# Substitutions in a nanobody against a Thiobacillus adhesin E-like protein

The target is the surface-adhesin protein E-like domain-containing protein from unclassified Thiobacillus.

Target sequence: MVNRLGFASLIAMSLYAITSQASEWKSIGTDDKGNIWAVDRASIVAEGNIVRSWTRIDFKEQQPYPPNGELIKHVLSVNVVNCDKHQIGVKASRLLRVDGSVITAHEDTDSNIQWQTVAPDTVVEKTMSYVCANAKKQK

Starting nanobody, numbered sequentially along the chain: QVQLVESGGGLVQAGGSLRLSCAASGFLFIGSLFYWYRQAPGKEREWVAAIMEDFKTREYADSVKGRFTISRDNAKNTVYLQMNSLKPEDTAVYYCYVKDYGDYWGQGTQVTVSA

Here is the predicted structure of the unmutated complex.
């Protein structure tokens, strides 16, 4: 119900397939700015060497969204991880208000994903390691 | 403490290109949005573009969409604004900005586009 971020409006209710759910948000850690990073454990799916998951950043301090003056409290993203190459990218993102409603959403085509190598000793590395260790094969 | 230093501004003819740089220090780049703003003479400061450090989510003001590209070089802790097809209306001081327990602005870099 309310503990699912942002995209759970009418579309989530009618399009939720058999595998959706309860989200299983696992806190991975806090970055050096105090933001909390989490992964939805139920969303972790492997397709070959690529692992997809929903991740969330909860900002300690809300961030401006200048096009309309809103404040961003959460970012909800579909991350893609190449576990063999230690690379991460973002397939989709949603910027959310404090009440979980969507300010805006963005999705890249697979060819536009900007892969980056993950630095050691970061919350991003912890996120990648977690999803690579917990991936389930589903289609 | 966050420090932001812009560079790459200058004088260019309409239709030309410039690349602005914003070197950031005093924090790790995880989980923050980086913003470009600009201020033309006699106008209020306006937002131009934003990028999240780790996830490369990118947003643009309508007036620059398709002409400007925001990007990041993680090894250099630097955010860029590639500005193509420049117009006289793009003339402004360009600032980078971060919100991190306060508002942090660079000192700005002047871009002047002549007709």
């Amino acid at each position: 119900m309310v503990n699912r971020l942002g995209f759970a409006s009418l579309i989530a209710m009618s399009l939720y397939a058999i595998t959706s759910q309860a989200s299983e948000w696992k806190s991975i850690g806090t970055d050096d700015k105090g933001n909390i990073w989490a992964v939805d454990r139920a969303s972790i799916v492997a397709e070959g060497n690529i692992v997809r998951s929903w991740t969330r950043i909860d900002f300690k301090e809300q961030q401006p969204y200048p096009p309309n003056g809103e404040l961003i409290k959460h970012v909800l993203s579909v991350n893609v991880v190449n576990c063999d190459k230690h690379q991460i990218g973002v397939k989709a993102s949603r910027l959310l208000r404090v009440d979980g409603s969507v300010i805006t959403a963005h999705e890249d085509t697979d060819s536009n994903i900007q892969w980056q190598t993950v630095a050691p000793d970061t919350v991003v590395e912890k996120t990648m390691s977690y999803v690579c260790a917990n991936a389930k094969k589903q289609k | 403490q966050v420090q932001l230093v812009e560079s790459g501004g200058g004088l260019v003819q309409a239709g030309g290109s410039l690349r602005l740089s914003c070197a950031a220090s005093g924090f790790l780049f995880i989980g923050s949005l980086f913003y470009w703003y600009r201020q033309a003479p006699g106008k209020e400061r306006e937002w131009v573009a934003a990028i999240m450090e780790d996830f490369k989510t990118r947003e643009y003001a309508d007036s620059v969409k398709g002409r400007f590209t925001i990007s990041r070089d993680n090894a250099k802790n630097t955010v860029y604004l590639q500005m193509n097809s420049l117009k006289p209306e793009d003339t402004a001081v360009y600032y980078c900005y971060v919100k991190d327990y306060g508002d942090y602005w660079g000192q700005g870099t002047q871009v002047t586009v002549s007709a």

All structures and binding outcomes here come from computational models of the complex, not from measurement.

1. T57I, in CDR2, is predicted to strengthen binding. Thr57 only grazes the target's Ser93, whereas Ile57 rests against Leu95 on a target strand. A larger, fully nonpolar side chain probably makes a better partner for that leucine. This variant becomes the parent sequence.

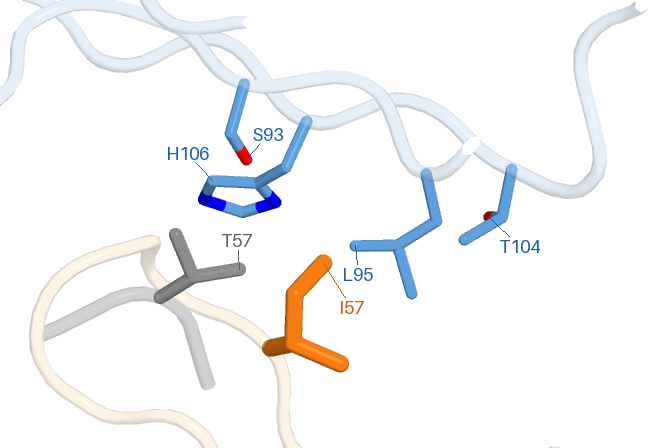
T57I near target Ser93, Leu95, Thr104 and His106, with the old side chain gray, the new one orange and target residues blue. The close-ups each come from a single predicted structure, whose polar contacts are dashed; the text follows the consensus of the predictions, so the two can differ.

2. F27L, in CDR1, ranks about level with the parent sequence, which stays in place. Phe27 lies against the target's Lys33, but the smaller leucine finds no lasting partner, and the binder's Met52 leaves target Val75. Neither contact seems essential in this setting.

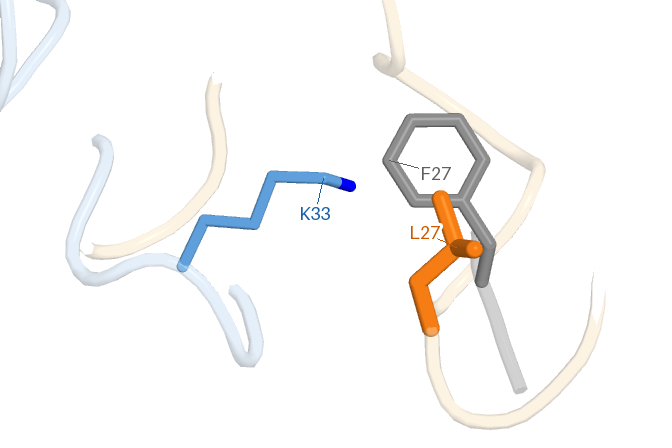
F27L beside target Lys33.

3. With G31V, also in CDR1, the modelled interaction is essentially unchanged. Valine fits against the target's Trp37, Ile57 and Phe59, a hydrophobic patch that glycine only skims. Meanwhile the binder's Lys56 trades a salt bridge to target Asp108 for a hydrogen bond to target Gln114, which may offset the added packing. Gly31 stays.

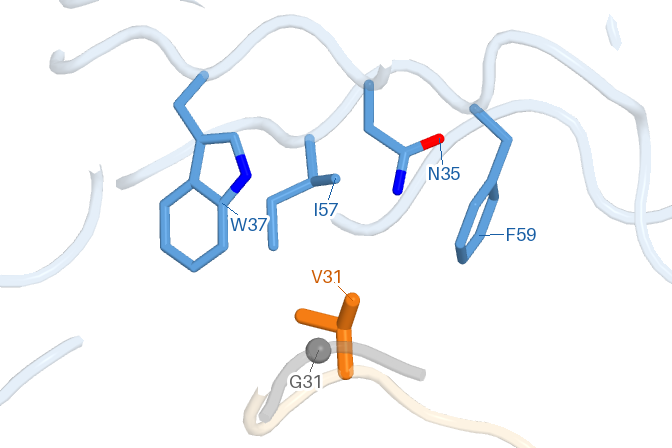
G31V with target Asn35, Trp37, Ile57 and Phe59.

4. Y35H, in CDR1, brings a large predicted loss and is dropped. Tyr35 lies against Pro64 and Pro66 in a target loop and hydrogen-bonds to the Pro64 backbone. With histidine, the nanobody cannot be placed reliably on the target. The shorter ring probably cannot both cover the prolines and reach the backbone.

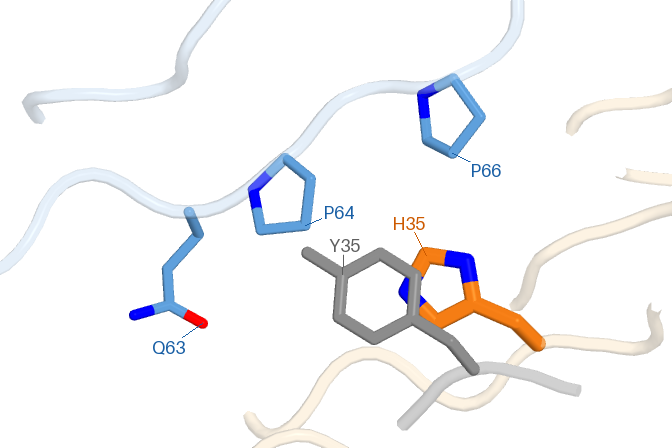
Y35H with target Gln63, Pro64 and Pro66.

5. The Y35N variant is predicted to bind more weakly. Asparagine only brushes the target's Pro66 and gives up the bond to Pro64. The binder's Ser32 and Gly102 also lose hydrogen bonds to target Lys33 and Glu61, respectively. A small polar group apparently cannot stand in for tyrosine's ring and reach, and Tyr35 remains.

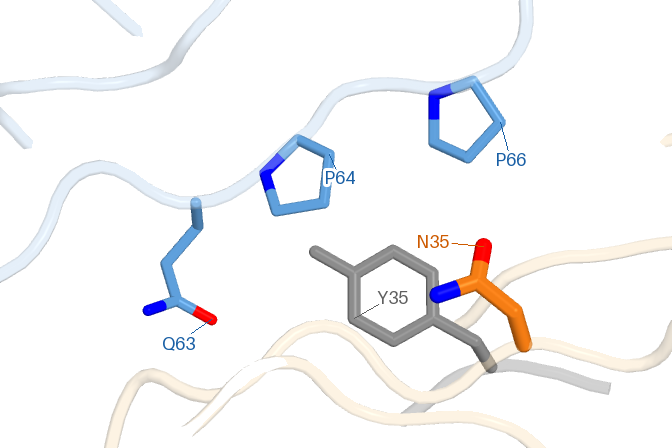
Y35N with target Gln63, Pro64 and Pro66.

6. F55H, in CDR2, ranks higher and is carried forward. Phe55 contacts the target's Ile57, Val75, Ser77, Val90 and Ser93, with a backbone hydrogen bond to the last. His55 holds no persistent contact, so the contacts do not explain the gain.

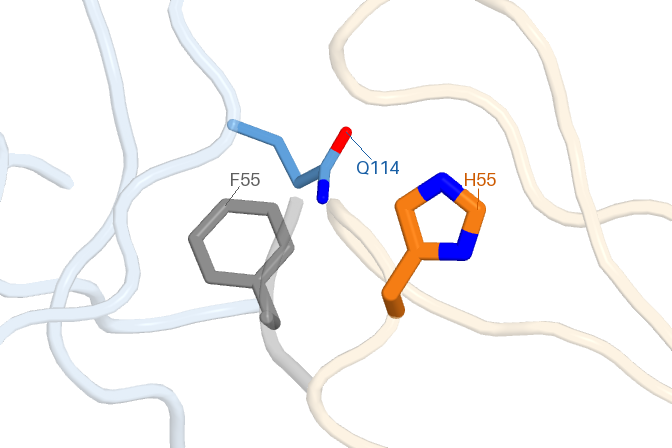
F55H near target Gln114, with the old binder overlaid on the new pose.

7. H55A and R58T, made together in CDR2, give a predicted gain and enter the parent sequence. Ala55 restores the backbone hydrogen bond to target Ser93, and the binder's Met52 meets target Phe59. Position 58 has no stable partner as either arginine or threonine. A small residue at 55 may let the loop settle against the target's strand, but the two substitutions cannot be credited separately.

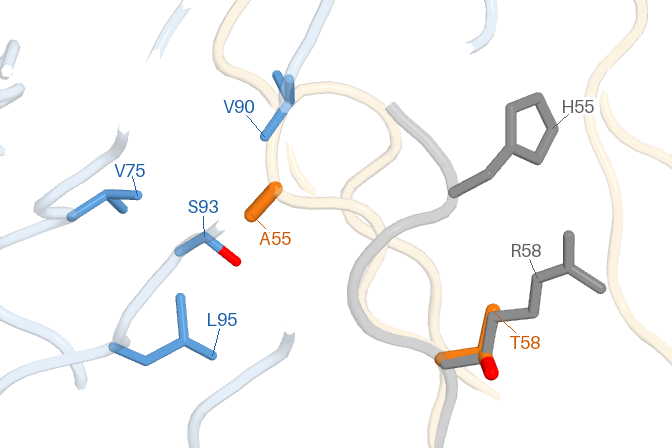
H55A and R58T with target Val75, Val90, Ser93 and Leu95, the old binder overlaid on the new pose.

8. L33Y, in CDR1, is predicted to weaken binding, so Leu33 stays. Tyrosine keeps leucine's contacts with the target's Phe59 and Gln63 and extends to Ile72. However, the binder's Ile30 loses its backbone hydrogen bond to target Lys33 and its hold on target Trp37 and Val124. The bulkier ring may gain its reach by displacing the rest of the loop.

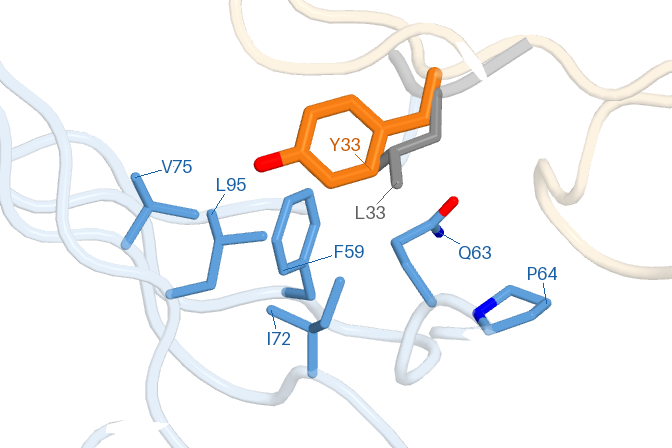
L33Y among target residues including Phe59, Gln63 and Ile72.

9. The variant combining I30F in CDR1 with Y101W in CDR3 is predicted to bind more tightly and becomes the parent sequence. Phe30 gives up the backbone bond to target Lys33 but keeps the target's Trp37 and Val124 and adds Ile88, Val90 and Gln116, a mostly hydrophobic surface that plausibly suits a broad ring. Trp101 stays against target Lys33 and gains Asp32, while losing tyrosine's contact with target Lys60 and its backbone bond to Glu61. Either substitution, or both, could account for the gain.

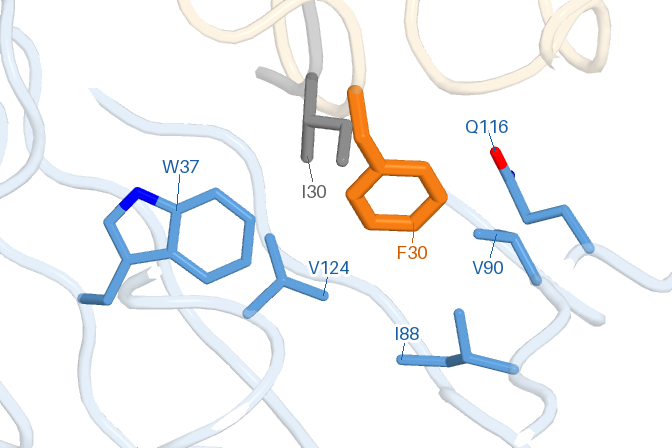
I30F with target Trp37, Ile88, Val90, Gln116 and Val124.

10. With E59Y, in CDR2, the modelled interaction gets much weaker, and Glu59 is retained. Both side chains lie against the target's Tyr65 and Pro67, but only glutamate hydrogen-bonds to Tyr65. Farther away, the binder's Leu28 loses target Asp32 and Val124. The carboxylate's bond may help set the nanobody's orientation in a way that ring packing alone does not.

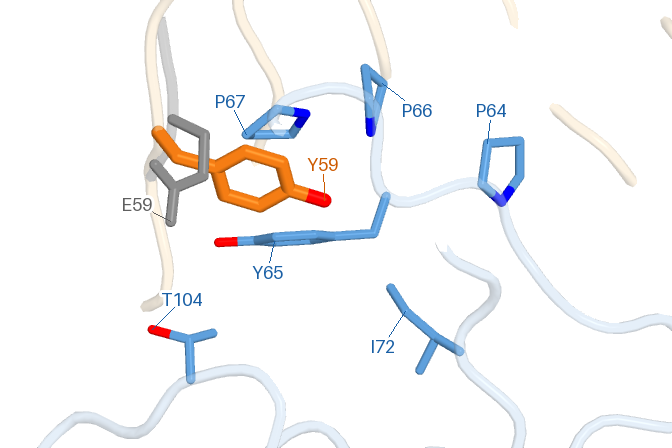
E59Y among target residues including Tyr65, Pro66 and Pro67.

11. D54G, in CDR2, ranks lower and is set aside. Asp54 sits against target Val90, which glycine scarcely reaches. The binder's Met52 shifts from target Tyr65 and Ile72 to Val75, and although its Ala55 and Trp101 gain backbone hydrogen bonds, these do not compensate. Removing the side chain may cost packing and loosen the loop.

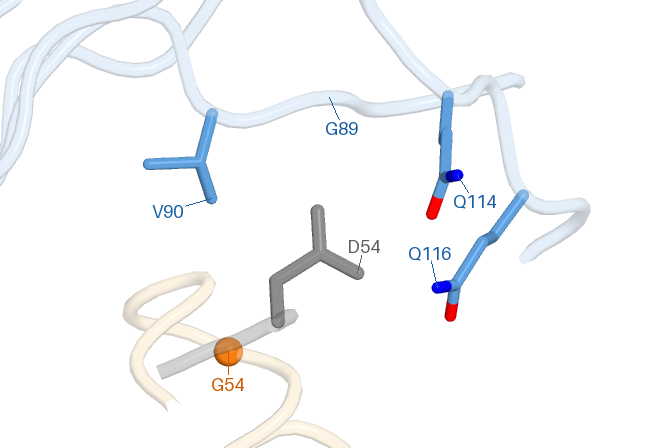
D54G with target Gly89, Val90, Gln114 and Gln116.

12. D100L, in CDR3, is predicted to weaken binding sharply and is discarded. Asp100 rests against the target's Lys33, whereas the leucine variant yields no dependable model of the complex. A negative charge probably suits the neighbouring lysine, though aspartate could also support the loop's shape.

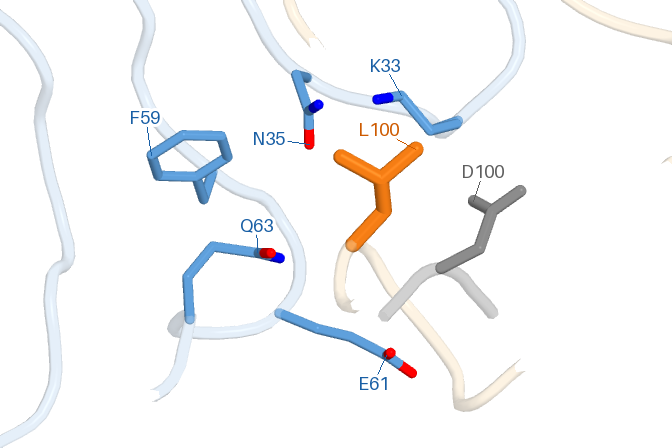
D100L overlaid on the earlier design's pose, with target residues including Lys33, Phe59 and Glu61.

13. A predicted loss follows G26N, in CDR1, so Gly26 stays. Glycine lightly touches target Asp32, while asparagine forms no lasting contact. The binder's nearby Leu28 loses its backbone bond to target Asp32 and its contact with target Thr122. Glycine may permit a backbone shape that positions Leu28.

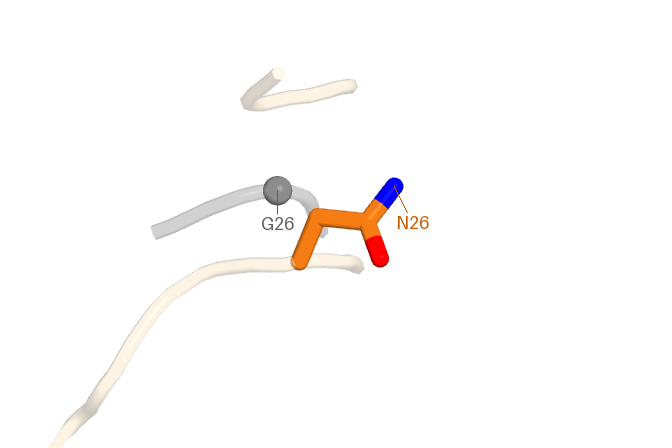
G26N, with no target residue close enough to draw.

14. D100V ranks far below the parent sequence and is not kept. Valine replaces the aspartate that lies against target Lys33, and again no reliable binding arrangement emerges. Leucine and valine differ in size and branching, so their shared result suggests that this position needs aspartate's charge or polarity.

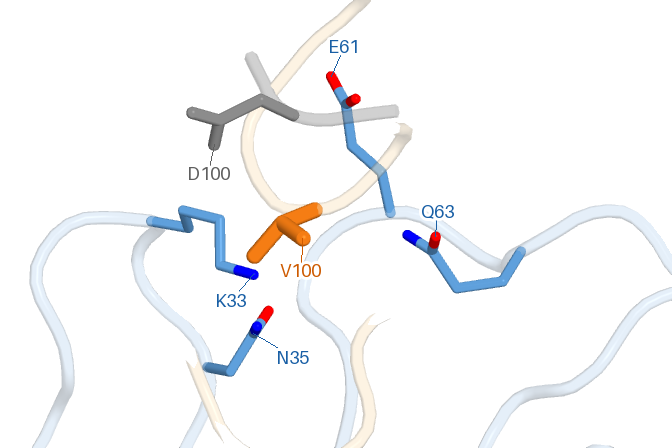
D100V overlaid on the earlier design's pose, with target Lys33, Asn35, Glu61 and Gln63.

15. F27R and Y35K, both in CDR1, together produce a large predicted loss, and neither is kept. In the parent sequence Phe27 only skims target Asp32, while Tyr35 holds target Pro64 and Pro66. The variant's placement is too uncertain to assign contacts. The other substitutions at 35 make the missing tyrosine a likely cause, but Arg27 may contribute.

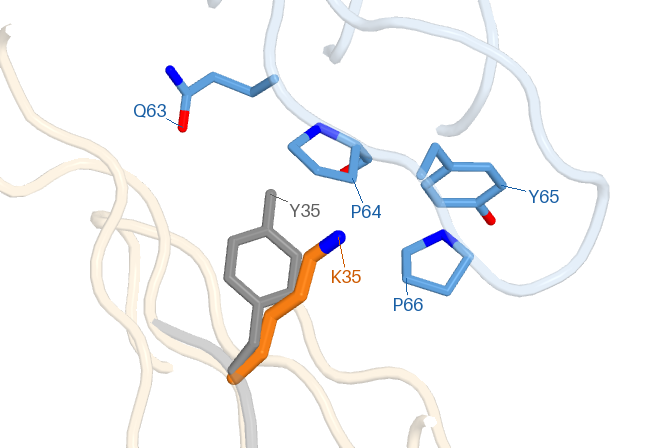
Y35K overlaid on the earlier design's pose, with target Gln63, Pro64, Tyr65 and Pro66.

16. The L28D variant, altered in CDR1, is predicted to bind more weakly, and Leu28 remains. Aspartate keeps the backbone hydrogen bond to target Asp32 and adds one to Lys33, but it loses leucine's packing against target Thr122 and Val124 and sits close to target Asp31. Charge repulsion and lost nonpolar contact probably outweigh the added bond.

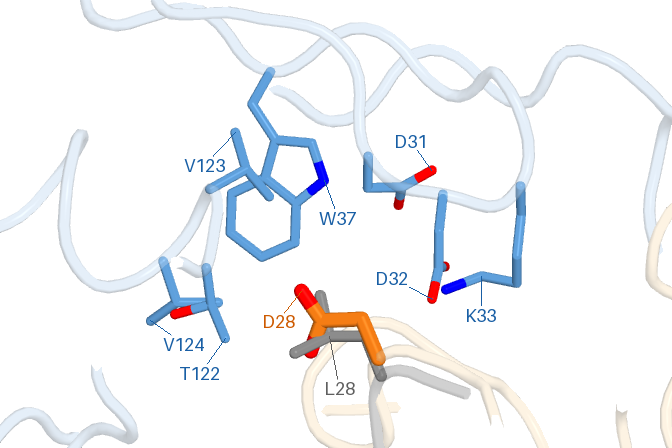
L28D among target residues including Asp31, Asp32, Lys33, Thr122 and Val124.

The best design overall is variant 9, which ranks far higher than the start and has a confidently predicted interface. Relative to the start, it carries I30F, F55A, T57I, R58T and Y101W.

Final sequence: QVQLVESGGGLVQAGGSLRLSCAASGFLFFGSLFYWYRQAPGKEREWVAAIMEDAKITEYADSVKGRFTISRDNAKNTVYLQMNSLKPEDTAVYYCYVKDWGDYWGQGTQVTVSA

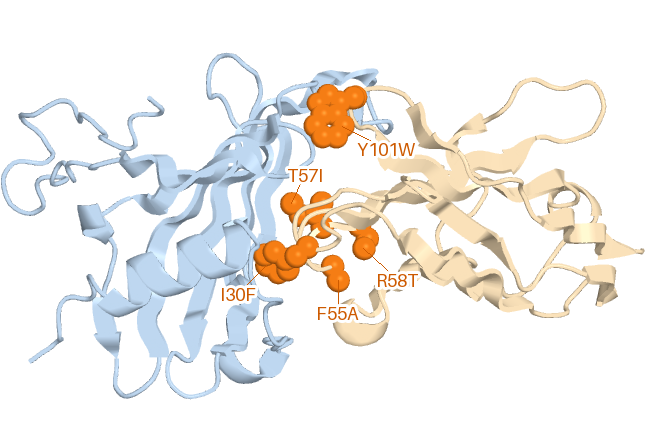
The final complex, with the target pale blue, the binder pale orange and side chains that differ from the start as orange spheres.

The predictions favor a binder that holds the target's loops with specific side chains. Binder Tyr35 supplies a ring and a hydrogen bond at target Pro64 and Pro66, Glu59 supplies a carboxylate for target Tyr65, and Asp100 places an acidic group beside target Lys33. Every large predicted loss involves replacing one of these binder residues.

Around them, the models favor nonpolar side chains on nonpolar patches: binder Ile57 against target Leu95, and binder Leu28 against target Thr122 and Val124. They also favor aromatic Phe30, on the target surface around Trp37, together with Trp101, and small Ala55 together with Thr58, though each pair is supported only as a pair.

On the binder, the predictions argue against a negative charge at 28 near target Asp31, an aliphatic side chain at 100, tyrosine's bulk at 33 or 59, asparagine in place of Gly26, and glycine in place of Asp54. Added contact at one position does not ensure a predicted gain, as Val31 and Tyr33 show, so each substitution is best judged along with what the rest of the interface gives up.